Nanobody design against a cyclic-phosphate processing Receiver domain-containing protein

Target, cyclic-phosphate processing Receiver domain-containing protein: MNYKLFLDDERHPAEDGWVVARSSKEAIEIVTQRGMPQELALDHDLGFKVWGISGFGQSTEYDTSRTFVRWLIDELDAGRLKLPADFKYSVHSQNPVGSRWLLLTMADIVFQFQPV

Starting nanobody, numbered sequentially along the chain: EVQLVESGGGLVQPGGSLRLSCAASGVTSSTYAMGWFRQAPGKGREFVATHIRVGTDSRTNYADSVKGRFTISRDNAGNSVYLQMNSLRAEDTAVYYCLFFENINNYLTYEYSYWGQGTQVTVSS

This is the structural model for those sequences.
Amino acid sequence: MNYKLFLDDERHPAEDGWVVARSSKEAIEIVTQRGMPQELALDHDLGFKVWGISGFGQSTEYDTSRTFVRWLIDELDAGRLKLPADFKYSVHSQNPVGSRWLLLTMADIVFQFQPV
Amino acid sequence: EVQLVESGGGLVQPGGSLRLSCAASGVTSSTYAMGWFRQAPGKGREFVATHIRVGTDSRTNYADSVKGRFTISRDNAGNSVYLQMNSLRAEDTAVYYCLFFENINNYLTYEYSYWGQGTQVTVSS
């Protein structure tokens, strides 16, 4: 059903009514379970993620919303997801390189995969 | 209000070339996407190519079916895009629609999308 997804590892949305994801993995899980949101608000940098203790010391990966957005492209290409009518997105990253990447990439997604 | 004017369609033989133009007026944002969809008779609209602008940065993208044959470009001063179509095939026969999509107030949404009236491209022997 219609929902709004806010992807940010630290901040909270200014308004009520958002589902909050704190990682790219969590965002993927939410969209897998609920389908594409009506509105998507994206930060770029989602912080370091520490993967379990494996006996080789801590393993860390830096998380960004690029992982989530690339996953979205794959799902849209395959037809497993569709953009809803009146879909909209915003970017709230303070990383200028990341912000430009998200703006360019999401605009391409919206143009290419809009419901026709 | 954004308005789009398409031109450049016509009849051409297989292997030939055409250049489509789309001029946008009323544009208020430096962040937008322009490009082309096409619709063959009895079929849905199909993505062809996009040119995206974010400030001074830009990106183009193409449907797999037209890569290497079609090139999208933008004029330096205006909000016009061009689609150079080379090595045309019968399956490229369609009405080509220009689409413009802009970001307003840091939001990008379909309510800021505009479609042209379409221009016919016919590739026939």

All structures and binding outcomes here are computational estimates, and none has been measured.

Trial 1. Mutating the binder's CDR3 threonine 109 to proline and tyrosine 110 to phenylalanine improves predicted affinity. Pro109 keeps threonine's contact with target Lys88 and adds Asp86. Phe110 keeps only target Gln114 among tyrosine's partners and adds Val116, while binder Ile104 gains a backbone hydrogen bond to target Tyr89. Proline may stiffen the loop usefully. Both mutations carry forward as the current lead.

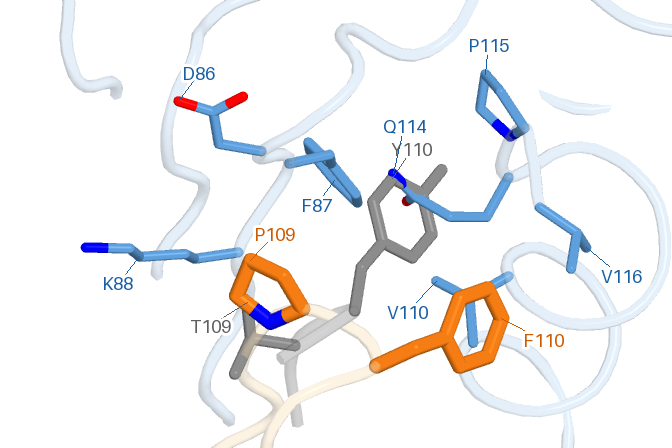
Tyrosine 110 to phenylalanine and threonine 109 to proline (old side chains gray, new orange) near target Asp86, Lys88 and Gln114 (blue). Throughout, dashed lines are the polar contacts of just the one model drawn; some don't hold up in repeat predictions, and the text doesn't count them.

Trial 2. With isoleucine 52 to threonine, tyrosine 107 to methionine and proline 109 to alanine, the binder is predicted to perform far worse than the current lead. It docks differently, near target Glu61, Tyr62 and Asp63. CDR2's Ile52 lies against target helix residues Leu104, Ala107 and Asp108, and smaller, more polar threonine may weaken that anchor.

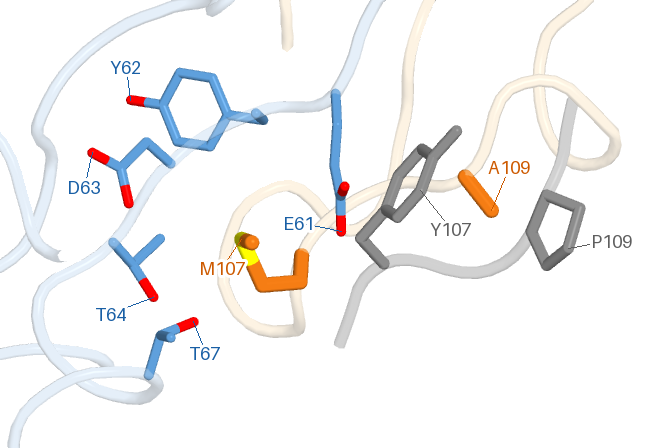
Tyrosine 107 to methionine and proline 109 to alanine near target Glu61 and Asp63, with the old binder overlaid on the new pose.

Trial 3. After aspartate 57 to asparagine, phenylalanine 101 to tyrosine, asparagine 105 to glycine and asparagine 106 to serine, modelled binding is far weaker. No reliable placement emerges, so explanations are tentative: neutralizing Asp57 would remove its salt bridge to target Arg100, and glycine may loosen CDR3.

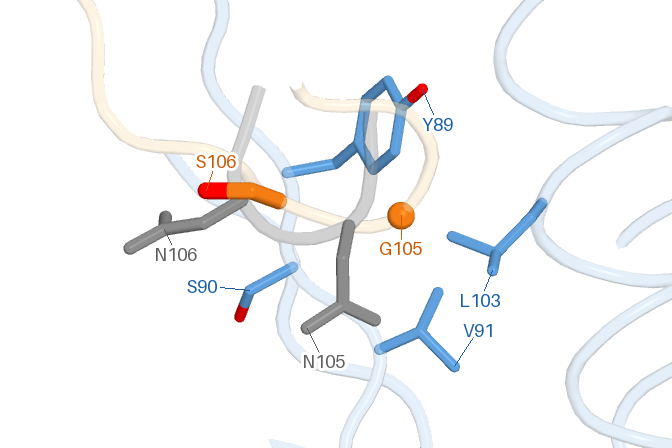
Asparagine 105 to glycine and asparagine 106 to serine, overlaid on the earlier pose near target Tyr89, Val91 and Leu103.

Trial 4. For arginine 59 to asparagine with asparagine 105 to threonine, predicted affinity declines. CDR2's Arg59 reaches target Leu104, Thr105 and Asp108, the last through a salt bridge, whereas short, neutral Asn59 only hydrogen-bonds to Asp108. CDR3 also loses backbone hydrogen bonds to target Tyr89 and Val91.

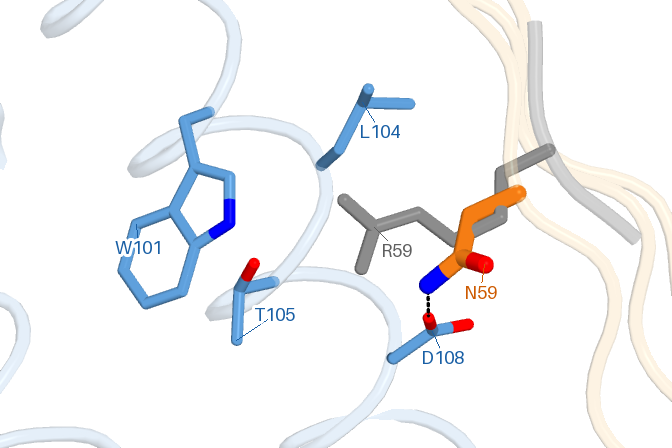
Arginine 59 to asparagine beside target Leu104, Thr105 and Asp108.

Trial 5. The form with serine 58 to threonine, tyrosine 107 to arginine and phenylalanine 110 to isoleucine is expected to perform worse. Binder position 58 grazes target Leu104 either way. The likelier cost is in CDR3, where Tyr107's contacts with target Lys88, Tyr89 and Val110 disappear, as do Phe110's with target Gln114 and Val116.

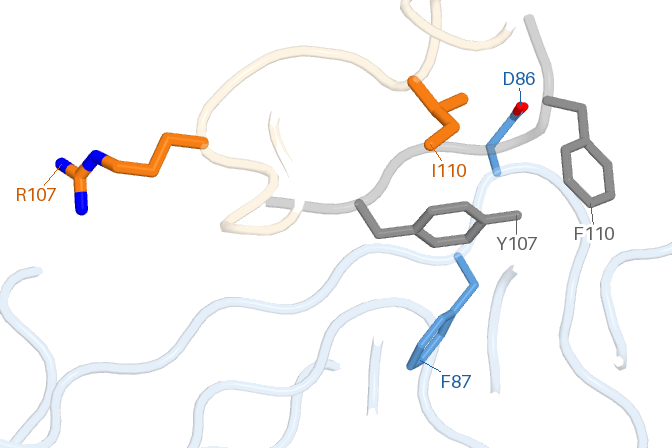
Tyrosine 107 to arginine and phenylalanine 110 to isoleucine near target Asp86 and Phe87, with the old binder overlaid on the new pose.

Trial 6. With asparagine 106 to arginine and tyrosine 107 to phenylalanine, computed binding is far weaker. Neither new residue holds a contact, and position 107's backbone pairing with target Tyr89 is gone. Phenylalanine keeps the ring, so either the missing hydroxyl or the bulky, charged neighbor could be responsible.

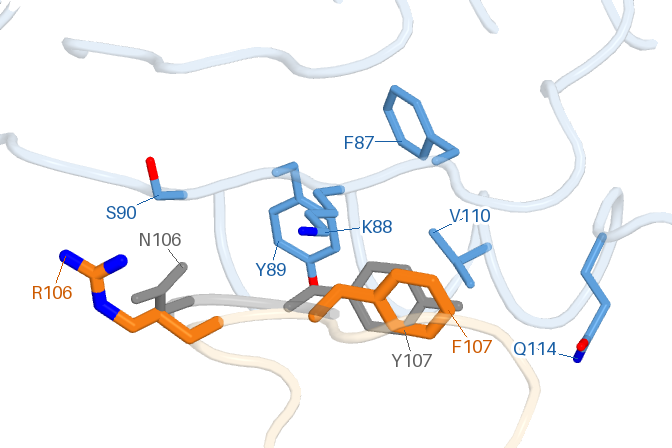
Tyrosine 107 to phenylalanine and asparagine 106 to arginine near target Lys88, Tyr89 and Ser90.

Trial 7. For phenylalanine 101 to asparagine, asparagine 103 to leucine, glutamate 111 to tyrosine and tyrosine 112 to arginine, predicted affinity improves. In a shifted pose, binder position 101 trades packing against target Phe111 for a hydrogen bond to Gln114. The new Tyr111 meets target Val110 and Gln114, plausibly burying surface that glutamate leaves unused. Leu103 and Arg112 make little or no contact. All four join the current lead.

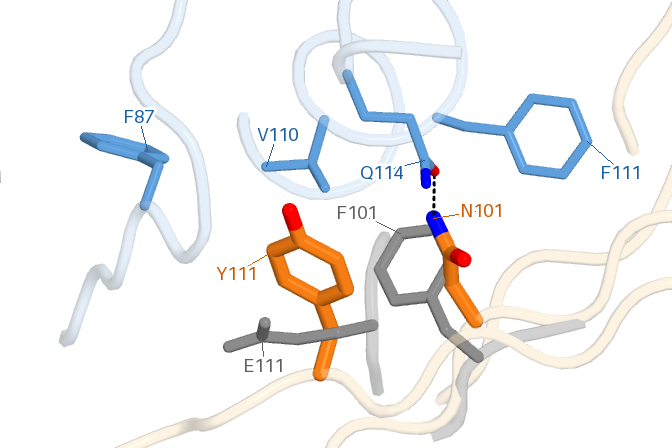
Phenylalanine 101 to asparagine and glutamate 111 to tyrosine near target Val110, Phe111 and Gln114, with the old binder overlaid on the new pose.

Trial 8. With valine 54 to isoleucine, asparagine 101 to phenylalanine and proline 109 to threonine, the modelled binder performs worse. Ile54 keeps valine's partners, and Thr109 gains hydrogen bonds to target Tyr89. However, binder positions 101 and 113 both stop hydrogen-bonding to target Gln114, which, along with losing proline's rigidity, may outweigh the gains.

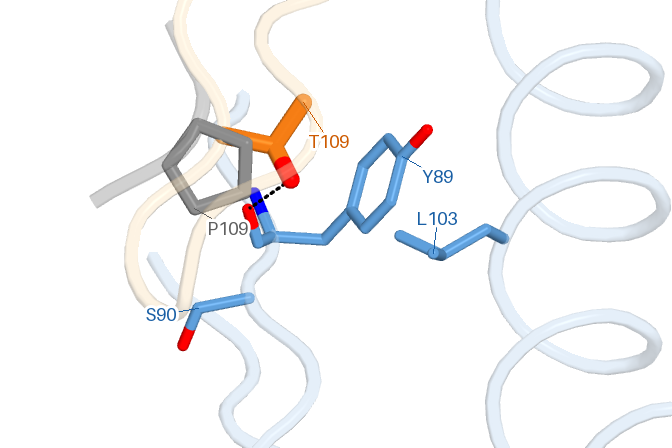
Proline 109 to threonine beside target Tyr89 and Ser90.

Trial 9. After arginine 59 to tyrosine, leucine 103 to phenylalanine, asparagine 106 to lysine and serine 113 to tyrosine, predicted binding is far weaker. The new rings all find packing partners, but hydrogen bonds to target Thr105, Gln112 and Gln114 vanish. Added bulk seems a poor substitute for those polar contacts.

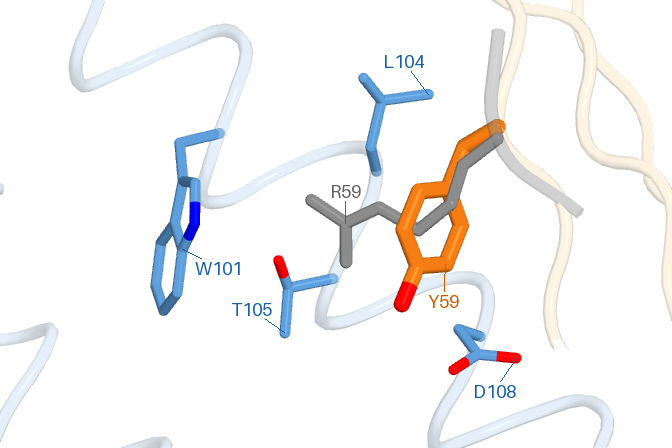
Arginine 59 to tyrosine beside target Leu104, Thr105 and Asp108.

Trial 10. For arginine 59 to leucine with asparagine 101 to serine, computed affinity declines. Leu59 still touches target Leu104 but cannot hydrogen-bond to Thr105, and it puts a nonpolar group against acidic Asp108. Ser101 loses the hydrogen bond to target Gln114, perhaps for lack of reach.

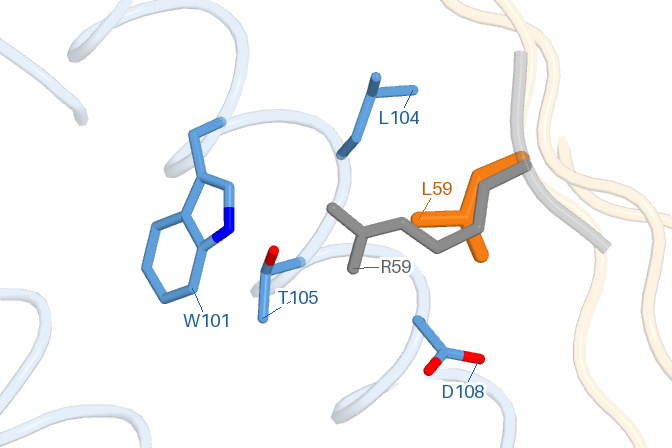
Arginine 59 to leucine beside target Leu104, Thr105 and Asp108.

Trial 11. The form with methionine 34 to leucine and tyrosine 111 to phenylalanine is predicted to perform on a par with the current lead. CDR1 position 34 only brushes the target. The binder's ring at 111 keeps target Val110 but loses Gln114, suggesting its hydroxyl matters little in this pose. Neither mutation is kept.

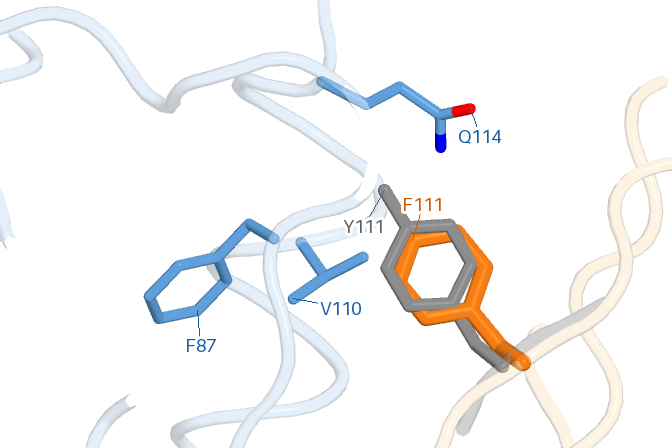
Tyrosine 111 to phenylalanine near target Val110 and Gln114.

Trial 12. With tyrosine 32 to asparagine, glutamate 102 to glycine and leucine 108 to tyrosine, modelled binding is far stronger. Tyr108 hydrogen-bonds to target Glu39, which leucine's side chain cannot do. Asn32 and Gly102 make no lasting contact, though glycine may let CDR3 rearrange. The pose shifts: binder Phe110 settles among target Trp18, Ala41 and Lys88 through Ser90, binder Tyr111 pairs backbones with target Tyr89, and binder Arg59 and Arg112 form salt bridges to target Asp108 and Asp86, respectively. This becomes the current lead.

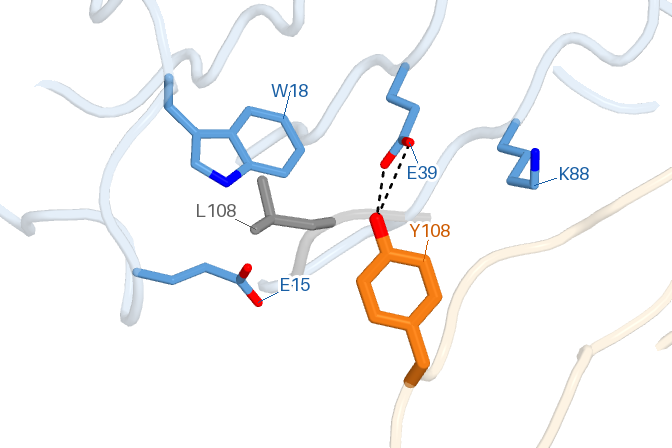
Leucine 108 to tyrosine near target Trp18 and Glu39, with the old binder overlaid on the new pose.

Trial 13. For serine 58 to glycine, asparagine 106 to aspartate, proline 109 to serine and arginine 112 to asparagine, predicted affinity falls sharply. Asn112 still touches target Lys88 but cannot replace the salt bridge to Asp86. The other three sites hardly meet the target, yet binder Tyr108 releases target Glu39, suggesting a disturbed loop.

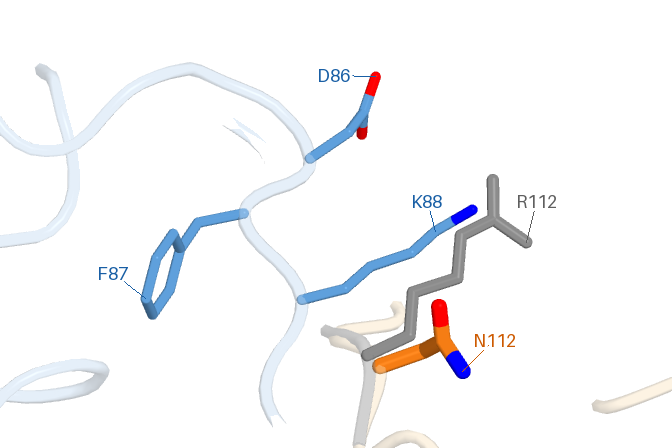
Arginine 112 to asparagine beside target Asp86 and Lys88.

Trial 14. With threonine 31 to leucine, tyrosine 108 to arginine and phenylalanine 110 to arginine, the binder is expected to perform far worse. Position 31 stays peripheral, the pose moves, and neither arginine engages the target. The hydrogen bond to target Glu39 is lost, and charge probably suits Phe110's largely nonpolar site poorly.

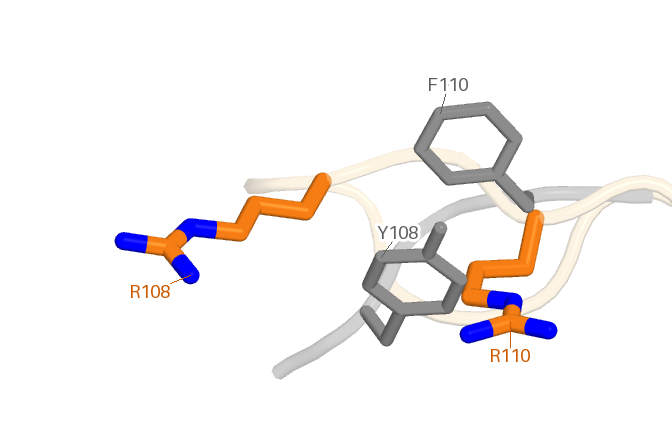
Phenylalanine 110 to arginine and tyrosine 108 to arginine, with the old binder overlaid on the new pose and no target residue near enough to draw.

Trial 15. After threonine 50 to glutamine, leucine 99 to asparagine, asparagine 101 to serine and arginine 112 to alanine, computed binding is far weaker. The pose shifts and all four positions disengage. Thr50 and Leu99 both pack against target Phe111, whose ring probably disfavors their amide replacements. The other two give up polar links to target Tyr89 and Asp86.

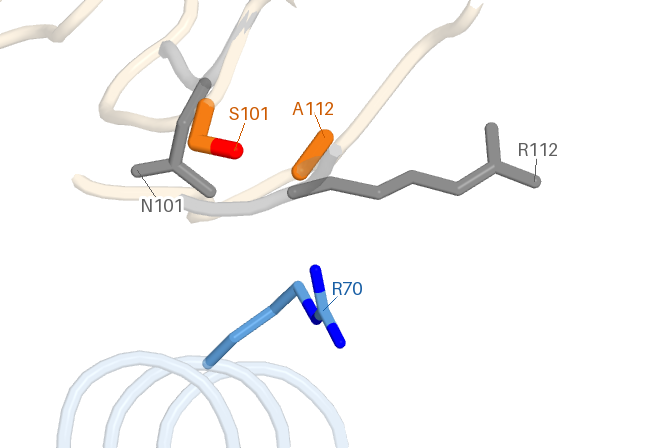
Arginine 112 to alanine and asparagine 101 to serine near target Arg70, with the old binder overlaid on the new pose.

Trial 16. For tyrosine 107 to arginine, phenylalanine 110 to leucine and tyrosine 111 to asparagine, predicted affinity drops steeply. Position 107 has no stable contact either way. Leu110 touches only target Glu39, Asn111 keeps target Tyr89 but loses Leu103, and Tyr108's hydrogen bond breaks. Smaller side chains apparently cannot cover the rings' surface.

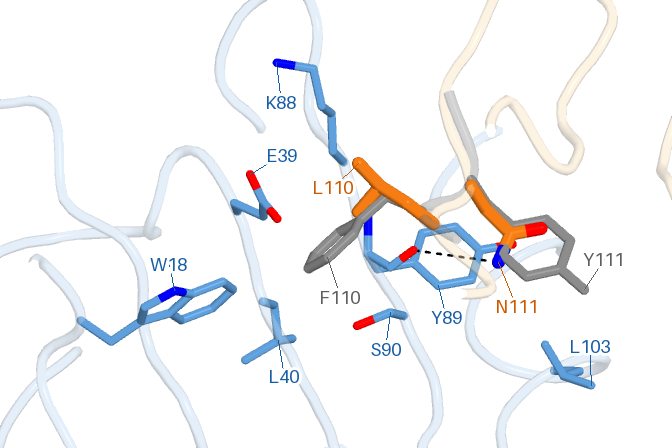
Phenylalanine 110 to leucine and tyrosine 111 to asparagine near target Trp18, Glu39, Tyr89 and Leu103.

Trial 17. With proline 109 to threonine, phenylalanine 110 to tyrosine and arginine 112 to tyrosine, the modelled binder performs worse. Position 109 stays marginal, and Tyr110 retains only target Lys88, perhaps because its hydroxyl fits poorly. Tyr112 replaces the salt bridge to target Asp86 with a hydrogen bond, and binder Tyr108 again loses target Glu39.

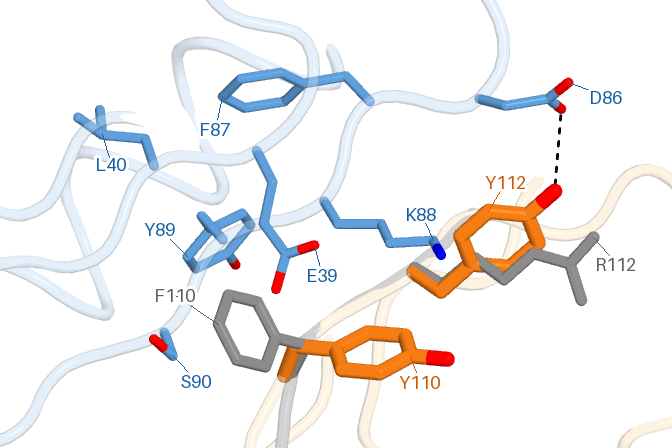
Phenylalanine 110 to tyrosine and arginine 112 to tyrosine near target Asp86, Lys88 and Tyr89.

Trial 18. After asparagine 101 to tyrosine and tyrosine 107 to aspartate, predicted binding is far weaker. Tyr101 packs against target Tyr89, Val110 and Phe111, and Asp107 gains a salt bridge to target Lys88. These additions may pull CDR3 out of place, since binder Ile104, Tyr108 and Phe110 lose target Lys88, Glu39 and Ala41, respectively.

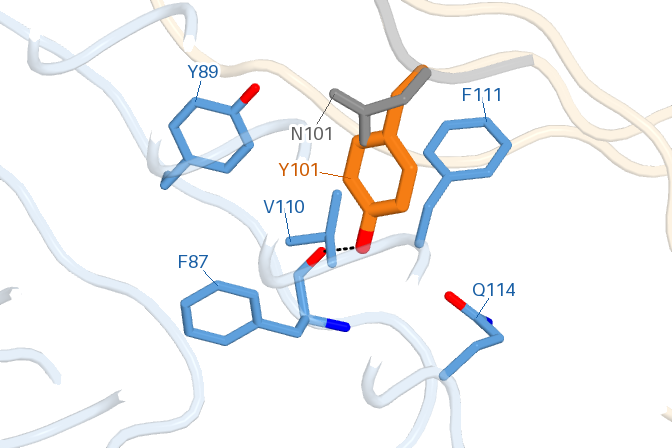
Asparagine 101 to tyrosine near target Phe87, Tyr89, Val110 and Phe111.

The best design comes from trial 12, retains the mutations of trials 1 and 7, and is predicted to bind far better than the start, with a confidently modelled interface: EVQLVESGGGLVQPGGSLRLSCAASGVTSSTNAMGWFRQAPGKGREFVATHIRVGTDSRTNYADSVKGRFTISRDNAGNSVYLQMNSLRAEDTAVYYCLFNGLINNYYPFYRSYWGQGTQVTVSS

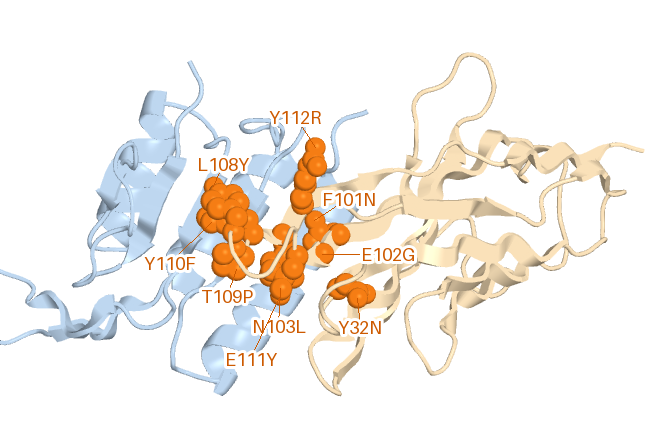
The final complex, with the target pale blue, the binder pale orange and side chains that differ from the start as orange spheres.

The predictions favor a binder that covers both the target's helical surface and its neighboring strands. Binder Ala33, Phe37, Phe47, Thr50 and Leu99 give target Phe111 a mostly nonpolar surround, while aliphatic Ile52 and Val54 cover the patch around target Leu104. Complementary charges flank it, with binder Asp57 facing target Arg100 and binder Arg59 facing target Asp108.

In CDR3, they favor Asn101's amide for target Tyr89, a hydrogen-bonding Tyr108 for target Glu39, a nonpolar ring at 110, an aromatic residue at 111 and a positive Arg112 for target Asp86, with Pro109 probably holding the shape. They disfavor replacing either of those arginines, removing those rings, or adding contacts at the expense of existing ones. Because every trial combines mutations, each single-position preference remains an inference.